# Helix by helix: a minibinder on an SRPBCC family protein

The target is an SRPBCC family protein from Bacteria.

Target sequence: MKFSKEITINAPAEKVWDILAHKFTEVGSWARSIPHSVVNNEAQKVNNSPVGGRVCETSIGHISEEFIDYNEEGMTFSFKGVITSIMFSNVISTNTVEVIDENTSKVTVTPSIDLKVLGLLMYPLIRMSLSKTINEVLIDLKYFAENDRPSPEKLATQNNI

Starting binder sequence: MKYKKYSEEELKKINEGLDKIIEEKPGGVTDFDAAFLKKLQDEFSDDNDEFYSIKARLTEYLN

Structure prediction before any mutation:
């Protein structure tokens, strides 16, 4: 299963890249689906990435997300989700920031997930749930980058930090 | 073609079967899997469409 979601953000690409990449471990401060996040000191850096990975506290547990590719100049990276599941394997997300103009950028998120037999049975539900989660992250990123504060929806989740 | 609507009794049995899978974790279901299935149940809880047929097949496969 592989698809892309994108959003146009009224902020400079370098600002958006700073939020996504340089502050990779701070995703819990702005994304509604991630109440808390911290650096994963066990994960190895890749191609001079700022960290090796992060651990995200989510409604489905804590998930280690570890870089497998990083390109500062291209403003793109990929990470793997480290999970144990009978539904999923090889969970990868690729994130790219593109310059549109001096004050406008485009962010694209591309998940790639191998589905086991049970995951294939659940495919329509998994696809819809993942799509919703990615769209919410992109909406919260846009709000955060444009307003320098978390979205009202993020604040409503009562962030513990 | 749309799927046939389930009765309220059928929906109750399907949801009870999914609740049992989440609680008992049969067939190698991990804590991650159970949490994810619970998330899906909450997201689609009032849906009378094809998603109940998927949930029913899941409960047959694992129970």
């Amino acid at each position: 299963m592989k698809f892309s979601k994108e959003i146009t953000i009224n902020a400079p690409a370098e600002k958006v890249w700073d939020i996504l990449a340089h502050k990779f471990t701070e995703v819990g401060s702005w994304a509604r689906s991630i109440p808390h996040s911290v650096v994963n000191n066990e994960a190895q850096k890749v191609n001079n990435s700022p960290v090796g990975g992060r651990v995200c506290e989510t409604s489905i547990g804590h998930i280690s997300e570890e870089f497998i590719d990083y390109n500062e100049e291209g403003m793109t990276f990929s990470f793997k989700g480290v999970i144990t599941s009978i539904m999923f394997s090889n969970v990868i997300s690729t994130n790219t920031v593109e310059v549109i103009d001096e004050n406008t950028s485009k962010v694209t998120v591309t998940p790639s997930i191998d589905l086991k037999v049970l995951g294939l049975l659940m495919y329509p539900l998994i696809r819809m749930s993942l799509s919703k989660t990615i769209n919410e992250v992109l909406i919260d990123l846009k709000y955060f980058a444009e307003n320098d504060r978390p979205s009202p929806e993020k604040l409503a989740t009562q962030n513990n930090i | 073609m749309k799927y046939k609507k389930y009765s309220e009794e059928e929906l109750k049995k399907i949801n009870e079967g999914l609740d049992k899978i989440i609680e008992e974790k049969p067939g190698g279901v991990t804590d991650f899997d159970a949490a994810f299935l619970k998330k899906l149940q909450d997201e689609f809880s009032d849906d009378n469409d094809e998603f109940y047929s998927i949930k029913a097949r899941l409960t047959e496969y694992l129970n």

Every structure and every effect on binding described here comes from computation; nothing has been measured at the bench.

## Helix 1 and the far side of helix 3

Q: Where does the E8->K variant stand relative to the parent, here the starting design, in predicted binding to the target?

A: Level with the parent, by prediction, so the parent stays as it is. Binder residue 8 sits on helix 1 and has no steady contact with the target as either glutamate or lysine. The substitution reverses a charge, but apparently too far from the interface to matter much.

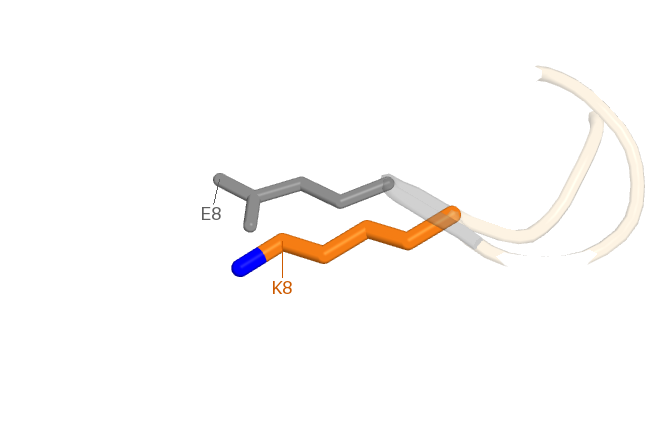
E8->K on the binder, with the old side chain in gray and the new one in orange; no target residue, which would be blue, is close enough to be drawn. In every panel, a dashed line is a polar contact in that particular model; the text goes by what most predictions agree on, which may be fewer bonds.

Q: Summarise the predicted binding consequence of S53->N for the target.

A: Essentially unaltered binding is predicted, and the parent is kept. Binder residue 53, on helix 3, touches nothing on the target before or after. Nearby, the binder's F51 loses its contact with the target's M128, with no clear cost in the prediction.

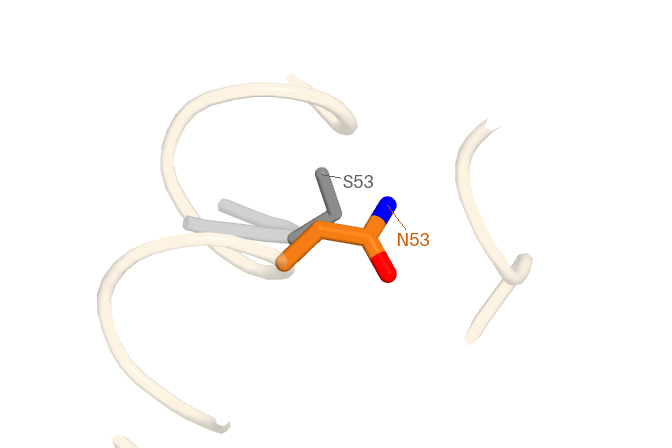
S53->N on helix 3 of the binder, with no target residue close enough to be drawn.

## The facing sides of helices 2 and 3

Q: Should the variant carrying D33->T, K39->T and L58->F together be considered a downgrade from the parent?

A: Yes, a large downgrade is predicted, and none of the three is carried forward. In the parent, the binder's D33 hydrogen-bonds to the target's S85 and to the backbone of I86, K39 hydrogen-bonds to S129 and T133, and L58 packs against L118 and M122. The model finds no trustworthy placement for the variant, so its new contacts can't be read. Losing two charged side chains may contribute, but this step can't divide the blame among the three substitutions.

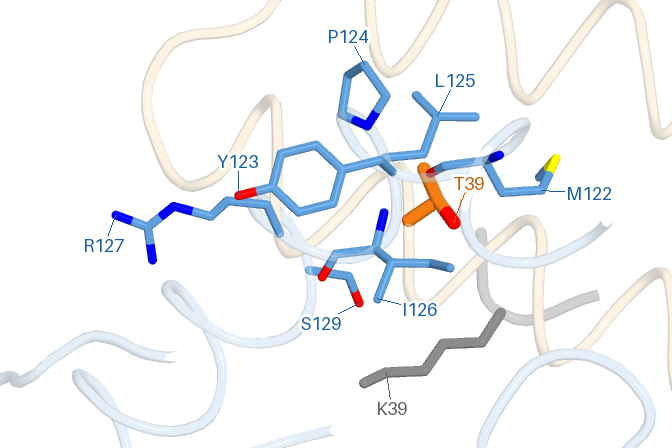
K39->T, with the variant laid onto the earlier design's pose, near target residues M122, P124, L125, I126 and S129.

Q: Gain, loss or no change from F51->Y?

A: No change of note is predicted, and the parent stays. On helix 3, the binder's F51 packs against the target's P124, L125 and M128; as tyrosine it keeps only L125. The binder's K39 also loses its hydrogen bond to S129. Tyrosine is still a large aromatic residue, which may be why the design tolerates the added hydroxyl.

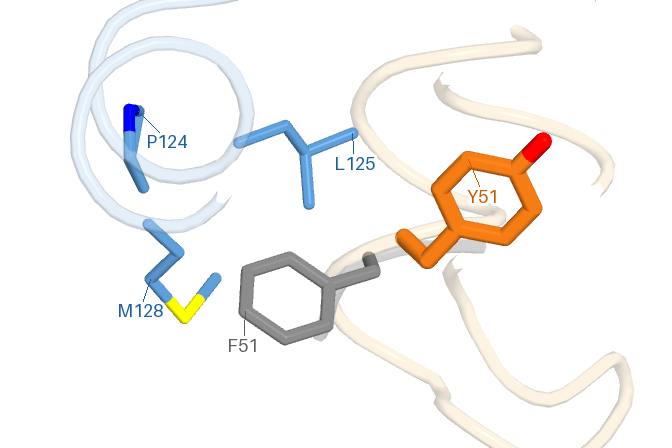
F51->Y beside target residues P124, L125 and M128.

Q: Is the combination of L11->K, I54->L and T59->I an upgrade?

A: Yes, a large one by prediction, and all three substitutions enter the new parent. Only binder residue 54 touches the target: isoleucine packs against M122, P124 and L125, while leucine holds P124 and L125. Residue 11 on helix 1 and residue 59 on helix 3 have no steady target contact in either form. The contacts therefore don't explain the gain, and with three substitutions made at once, none can be credited alone.

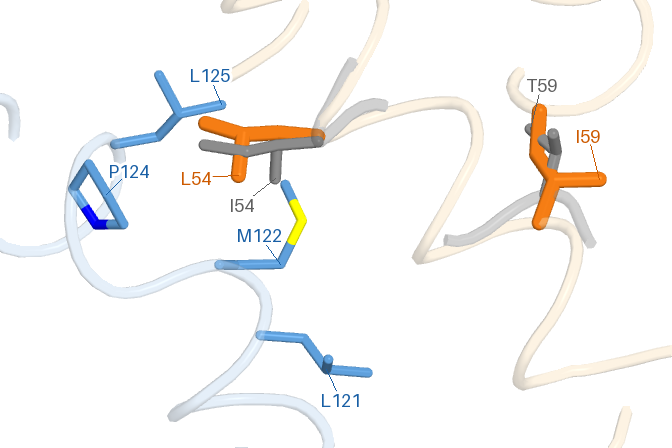
I54->L and T59->I on helix 3 of the binder, near target residues L121, M122, P124 and L125.

## Helix 2 along the target's 83–88 loop

Q: What happens to binding of the target when the binder carries D33->M?

A: Binding probably deteriorates, and by a large margin, so the parent keeps its aspartate. The binder's D33 hydrogen-bonds to the target's S85 and to the backbone of I86, and also packs against S85, I86 and M87. With methionine, the model gives no reliable pose to compare. A likely reason is that methionine is greasy and uncharged, so it can't replace aspartate's polar interactions with this loop.

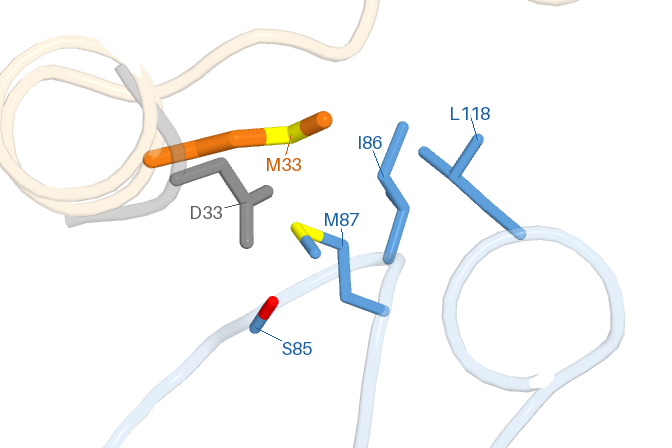
D33->M near target residues S85, I86 and M87.

Q: Where does the L37->M variant stand relative to the parent in predicted binding?

A: Level with the parent, which is retained. Binder residue 37, one helical turn beyond D33, packs against the target's M87 as either leucine or methionine. The two side chains are similar in size and both hydrophobic, which plausibly explains the tie. The binder's F32 loses a contact with I63 along the way, without a clear predicted penalty.

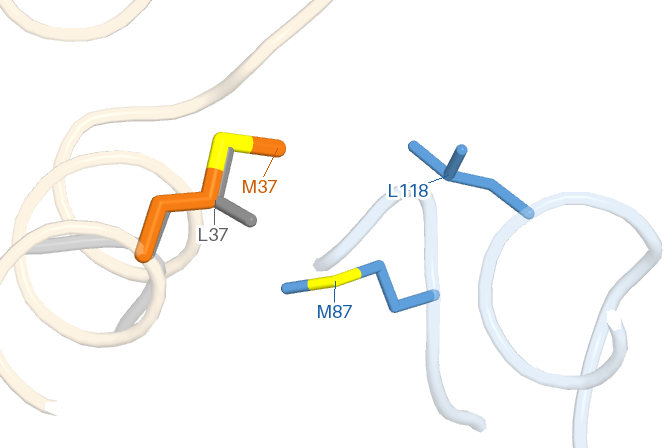
L37->M near target residues M87 and L118.

## The middle of helices 3 and 2

Q: Summarise the predicted binding consequence of S53->N, now made in the parent that carries K11, L54 and I59.

A: Enhanced binding is predicted, and N53 joins the parent. The same substitution leaves the starting design about level, so its effect seems to depend on the rest of the binder. Residue 53 still has no steady contact with the target, and no other contact changes, so the interface offers no explanation.

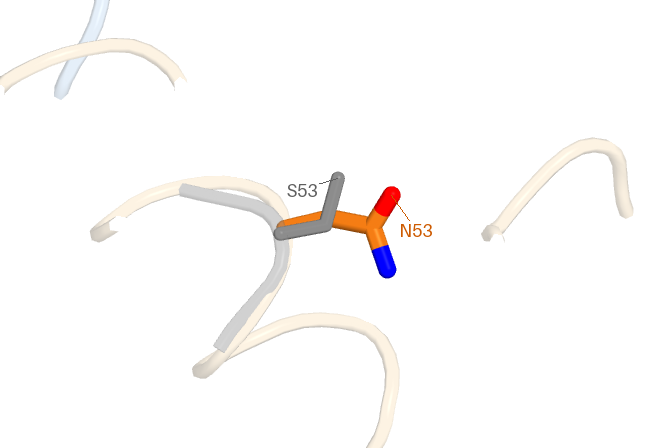
S53->N in the newer parent, again with no target residue close enough to be drawn.

Q: Should the L40->A variant be considered a downgrade from the parent?

A: Yes, a large downgrade by prediction, and L40 stays. This helix 2 residue of the binder packs against the target's L125, and alanine still reaches it. Around it, however, the binder's F36 loses I60, L37 loses M87 and L54 loses L125. New contacts, including a salt bridge from the binder's E43 to the target's K132, don't make up for this in the prediction. Alanine's smaller size probably leaves this greasy area less well filled.

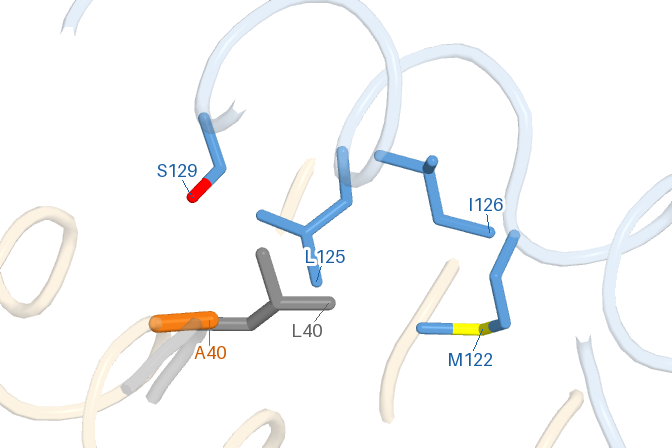
L40->A near target residues M122, L125, I126 and S129.

## The end of helix 3 and the start of helix 2

Q: Gain, loss or no change from Y61->M?

A: A loss is predicted, so the parent keeps its tyrosine. The binder's Y61 packs against the target's V117, L118 and L121, whereas methionine holds only L118. The binder's R57 picks up L121 and K39 gains a hydrogen bond to S129, but L54 drops P124. Methionine's lack of an aromatic ring may account for the narrower contact.

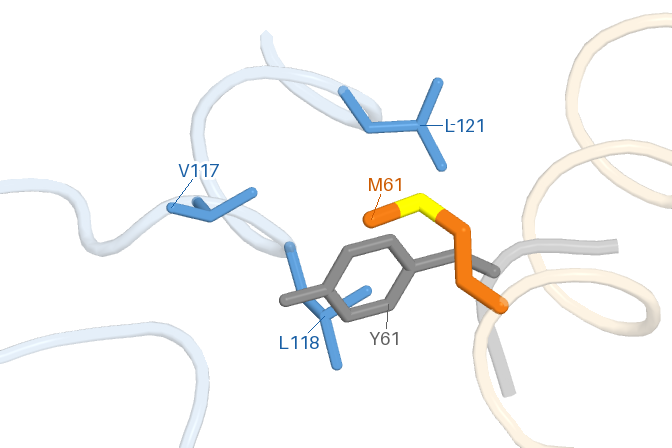
Y61->M near target residues V117, L118 and L121.

Q: Is F32->L an upgrade?

A: No, a downgrade is predicted, and F32 remains. Near the start of helix 2, the binder's phenylalanine packs against the target's I60, I63, I83, S85 and F88. Leucine keeps I60, I83 and F88 but gives up I63 and S85. It is smaller and not aromatic, so it probably covers less of this hydrophobic surface.

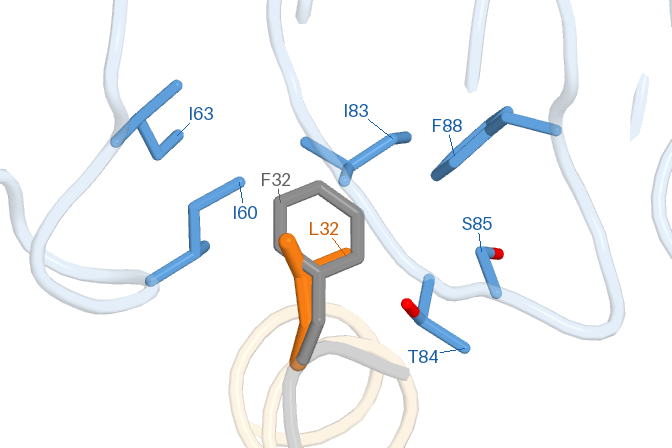
F32->L among target residues I60, I63, I83, S85 and F88.

Q: What happens to binding of the target when the binder carries L62->Y?

A: Binding probably deteriorates, and the parent is unchanged. Binder residue 62, near the end of helix 3, packs against the target's L118 both as leucine and as tyrosine. The listed contacts therefore don't explain the loss, though tyrosine's extra bulk and polarity may suit this spot less well.

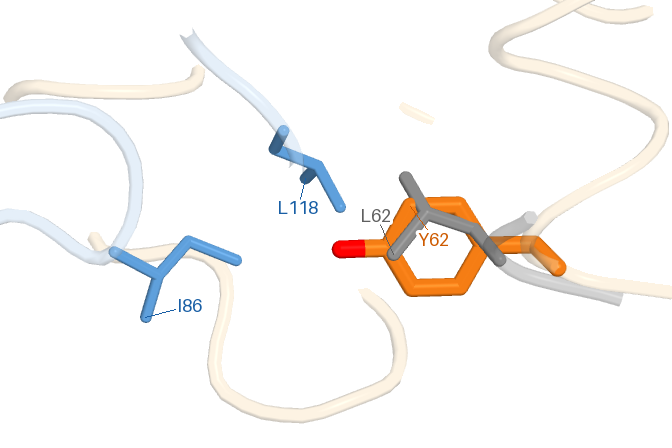
L62->Y near target residues I86 and L118.

Q: Where does the variant with L37->S, R57->K and Y61->F stand relative to the parent?

A: Far behind it, by prediction, and all three substitutions are dropped. On the binder, S37 keeps only a marginal touch on the target's M87, and K57 loses the faint contact R57 had with L121. F61 retains all of Y61's partners: V117, L118 and L121. The binder's L62 also lets go of L118. Small, polar serine is a poor match for M87 and may be part of the problem, but the step doesn't isolate it.

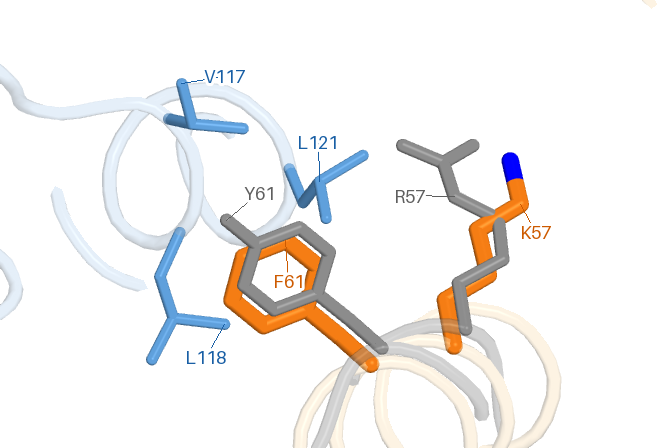
R57->K and Y61->F on helix 3 of the binder, near target residues V117, L118 and L121.

## The loop before helix 2, and back to the helices

Q: Summarise the predicted binding consequence of G28->E for the target.

A: Binding is predicted to be essentially unaltered, and the parent stands. Binder residue 28 lies in the loop before helix 2 and has only a slight contact with the target's I86, as glycine or as glutamate. The binder's D33 gains packing on I86 while F32 loses I63. A position this marginal plausibly has little influence.

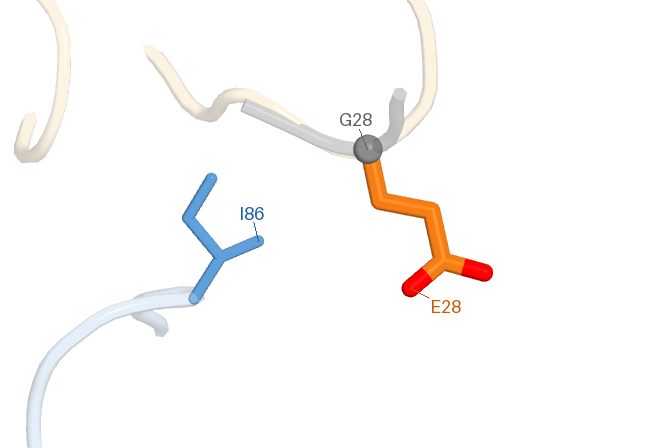
G28->E near target residue I86.

Q: Should the F32->I variant be considered a downgrade from the parent?

A: Yes, a downgrade is predicted, and the phenylalanine stays again. Isoleucine keeps only the target's I83, losing I60, I63, S85 and F88, and the binder's K39 stops packing on I60. As with leucine at this position, a smaller side chain without a ring probably fills the site less completely.

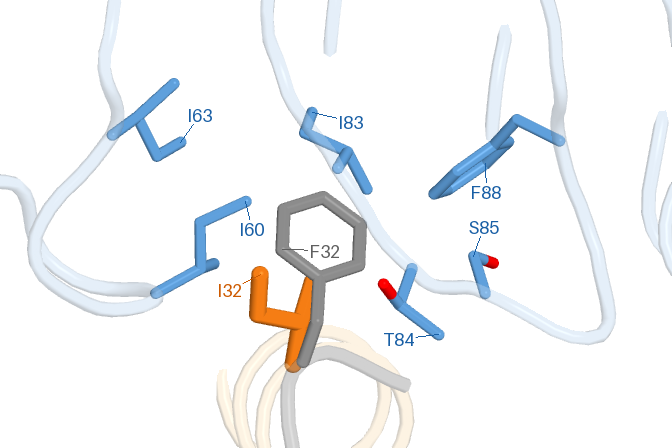
F32->I among target residues I60, I63, I83, S85 and F88.

Q: Gain, loss or no change from L54->M?

A: A loss is predicted, so the parent keeps L54. Both side chains pack against the target's P124 and L125, and both are hydrophobic. The contacts don't show why methionine does less well here.

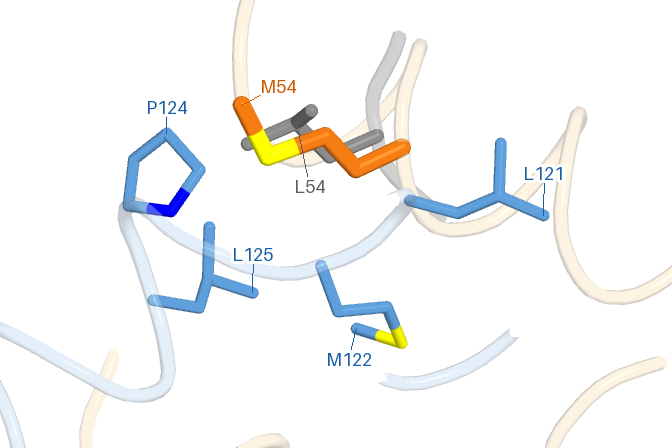
L54->M near target residues L121, M122, P124 and L125.

Q: Is K55->A an upgrade?

A: Yes, an upgrade is predicted, and A55 enters the parent. Residue 55, on helix 3, has no steady target contact in either form. Elsewhere on the binder, K39 gains a hydrogen bond to the target's S129, E50 packs on P124 and L54 packs on M122. These accompany the gain, but how removing a lysine would bring them about isn't clear from the contacts.

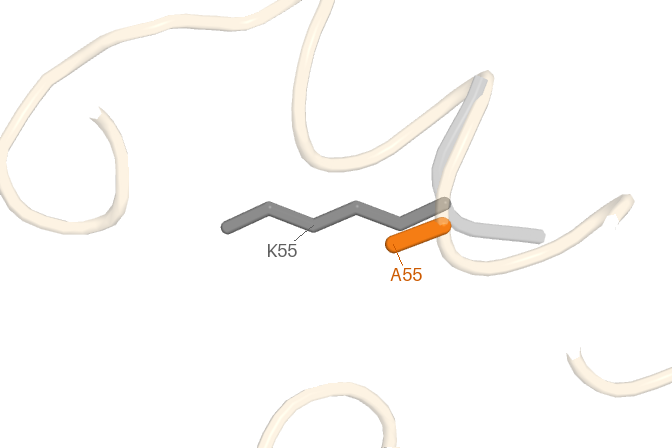
K55->A on helix 3 of the binder, with no target residue close enough to be drawn.

## The whole interface

The overall best design is this last parent, carrying L11->K, S53->N, I54->L, K55->A and T59->I. It is predicted to bind far better than the starting design.

Final binder sequence: MKYKKYSEEEKKKINEGLDKIIEEKPGGVTDFDAAFLKKLQDEFSDDNDEFYNLAARLIEYLN

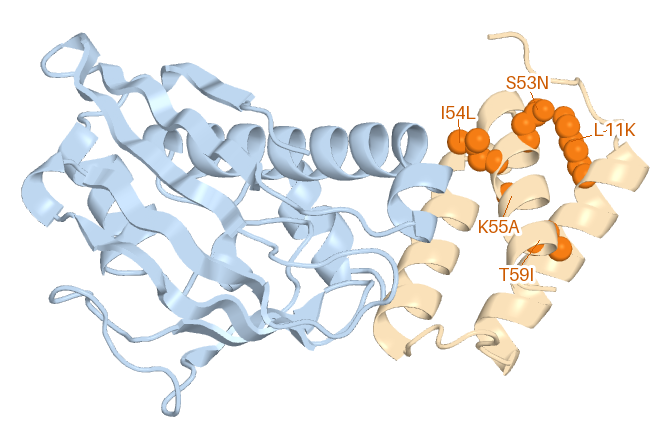
The whole final complex, with the target in pale blue, the binder in pale orange and the side chains that differ from the start as orange spheres.

## What this target wants from a binder

The predictions favor a greasy helix 2 with a few well-placed polar groups. At 32, the target's I60, I63, I83 and F88 call for phenylalanine; leucine and isoleucine both fall short. At 33, aspartate suits S85 and the backbone of I86, and methionine is heavily penalized. K39 reaches S129 and T133, but its replacement is tried only alongside others, so its importance remains uncertain.

Position 40 needs more bulk than alanine beside L125. Position 37 accepts leucine or methionine against M87; serine is doubtful, having been tried only in a losing combination.

On helix 3, leucine is favored over methionine at 54, facing P124 and L125. Position 51 takes phenylalanine or tyrosine. Near L118, tyrosine at 61 is preferred to methionine, and leucine at 62 to tyrosine. Phenylalanine at 61 is unresolved, because it is tested only in company.

Positions without direct contact still deserve attention: N53 helps in one parent but not in another, and A55 helps without touching the target. What to avoid, on these predictions, is shrinking the hydrophobic side chains at 32 and 40, or giving up the aspartate at 33.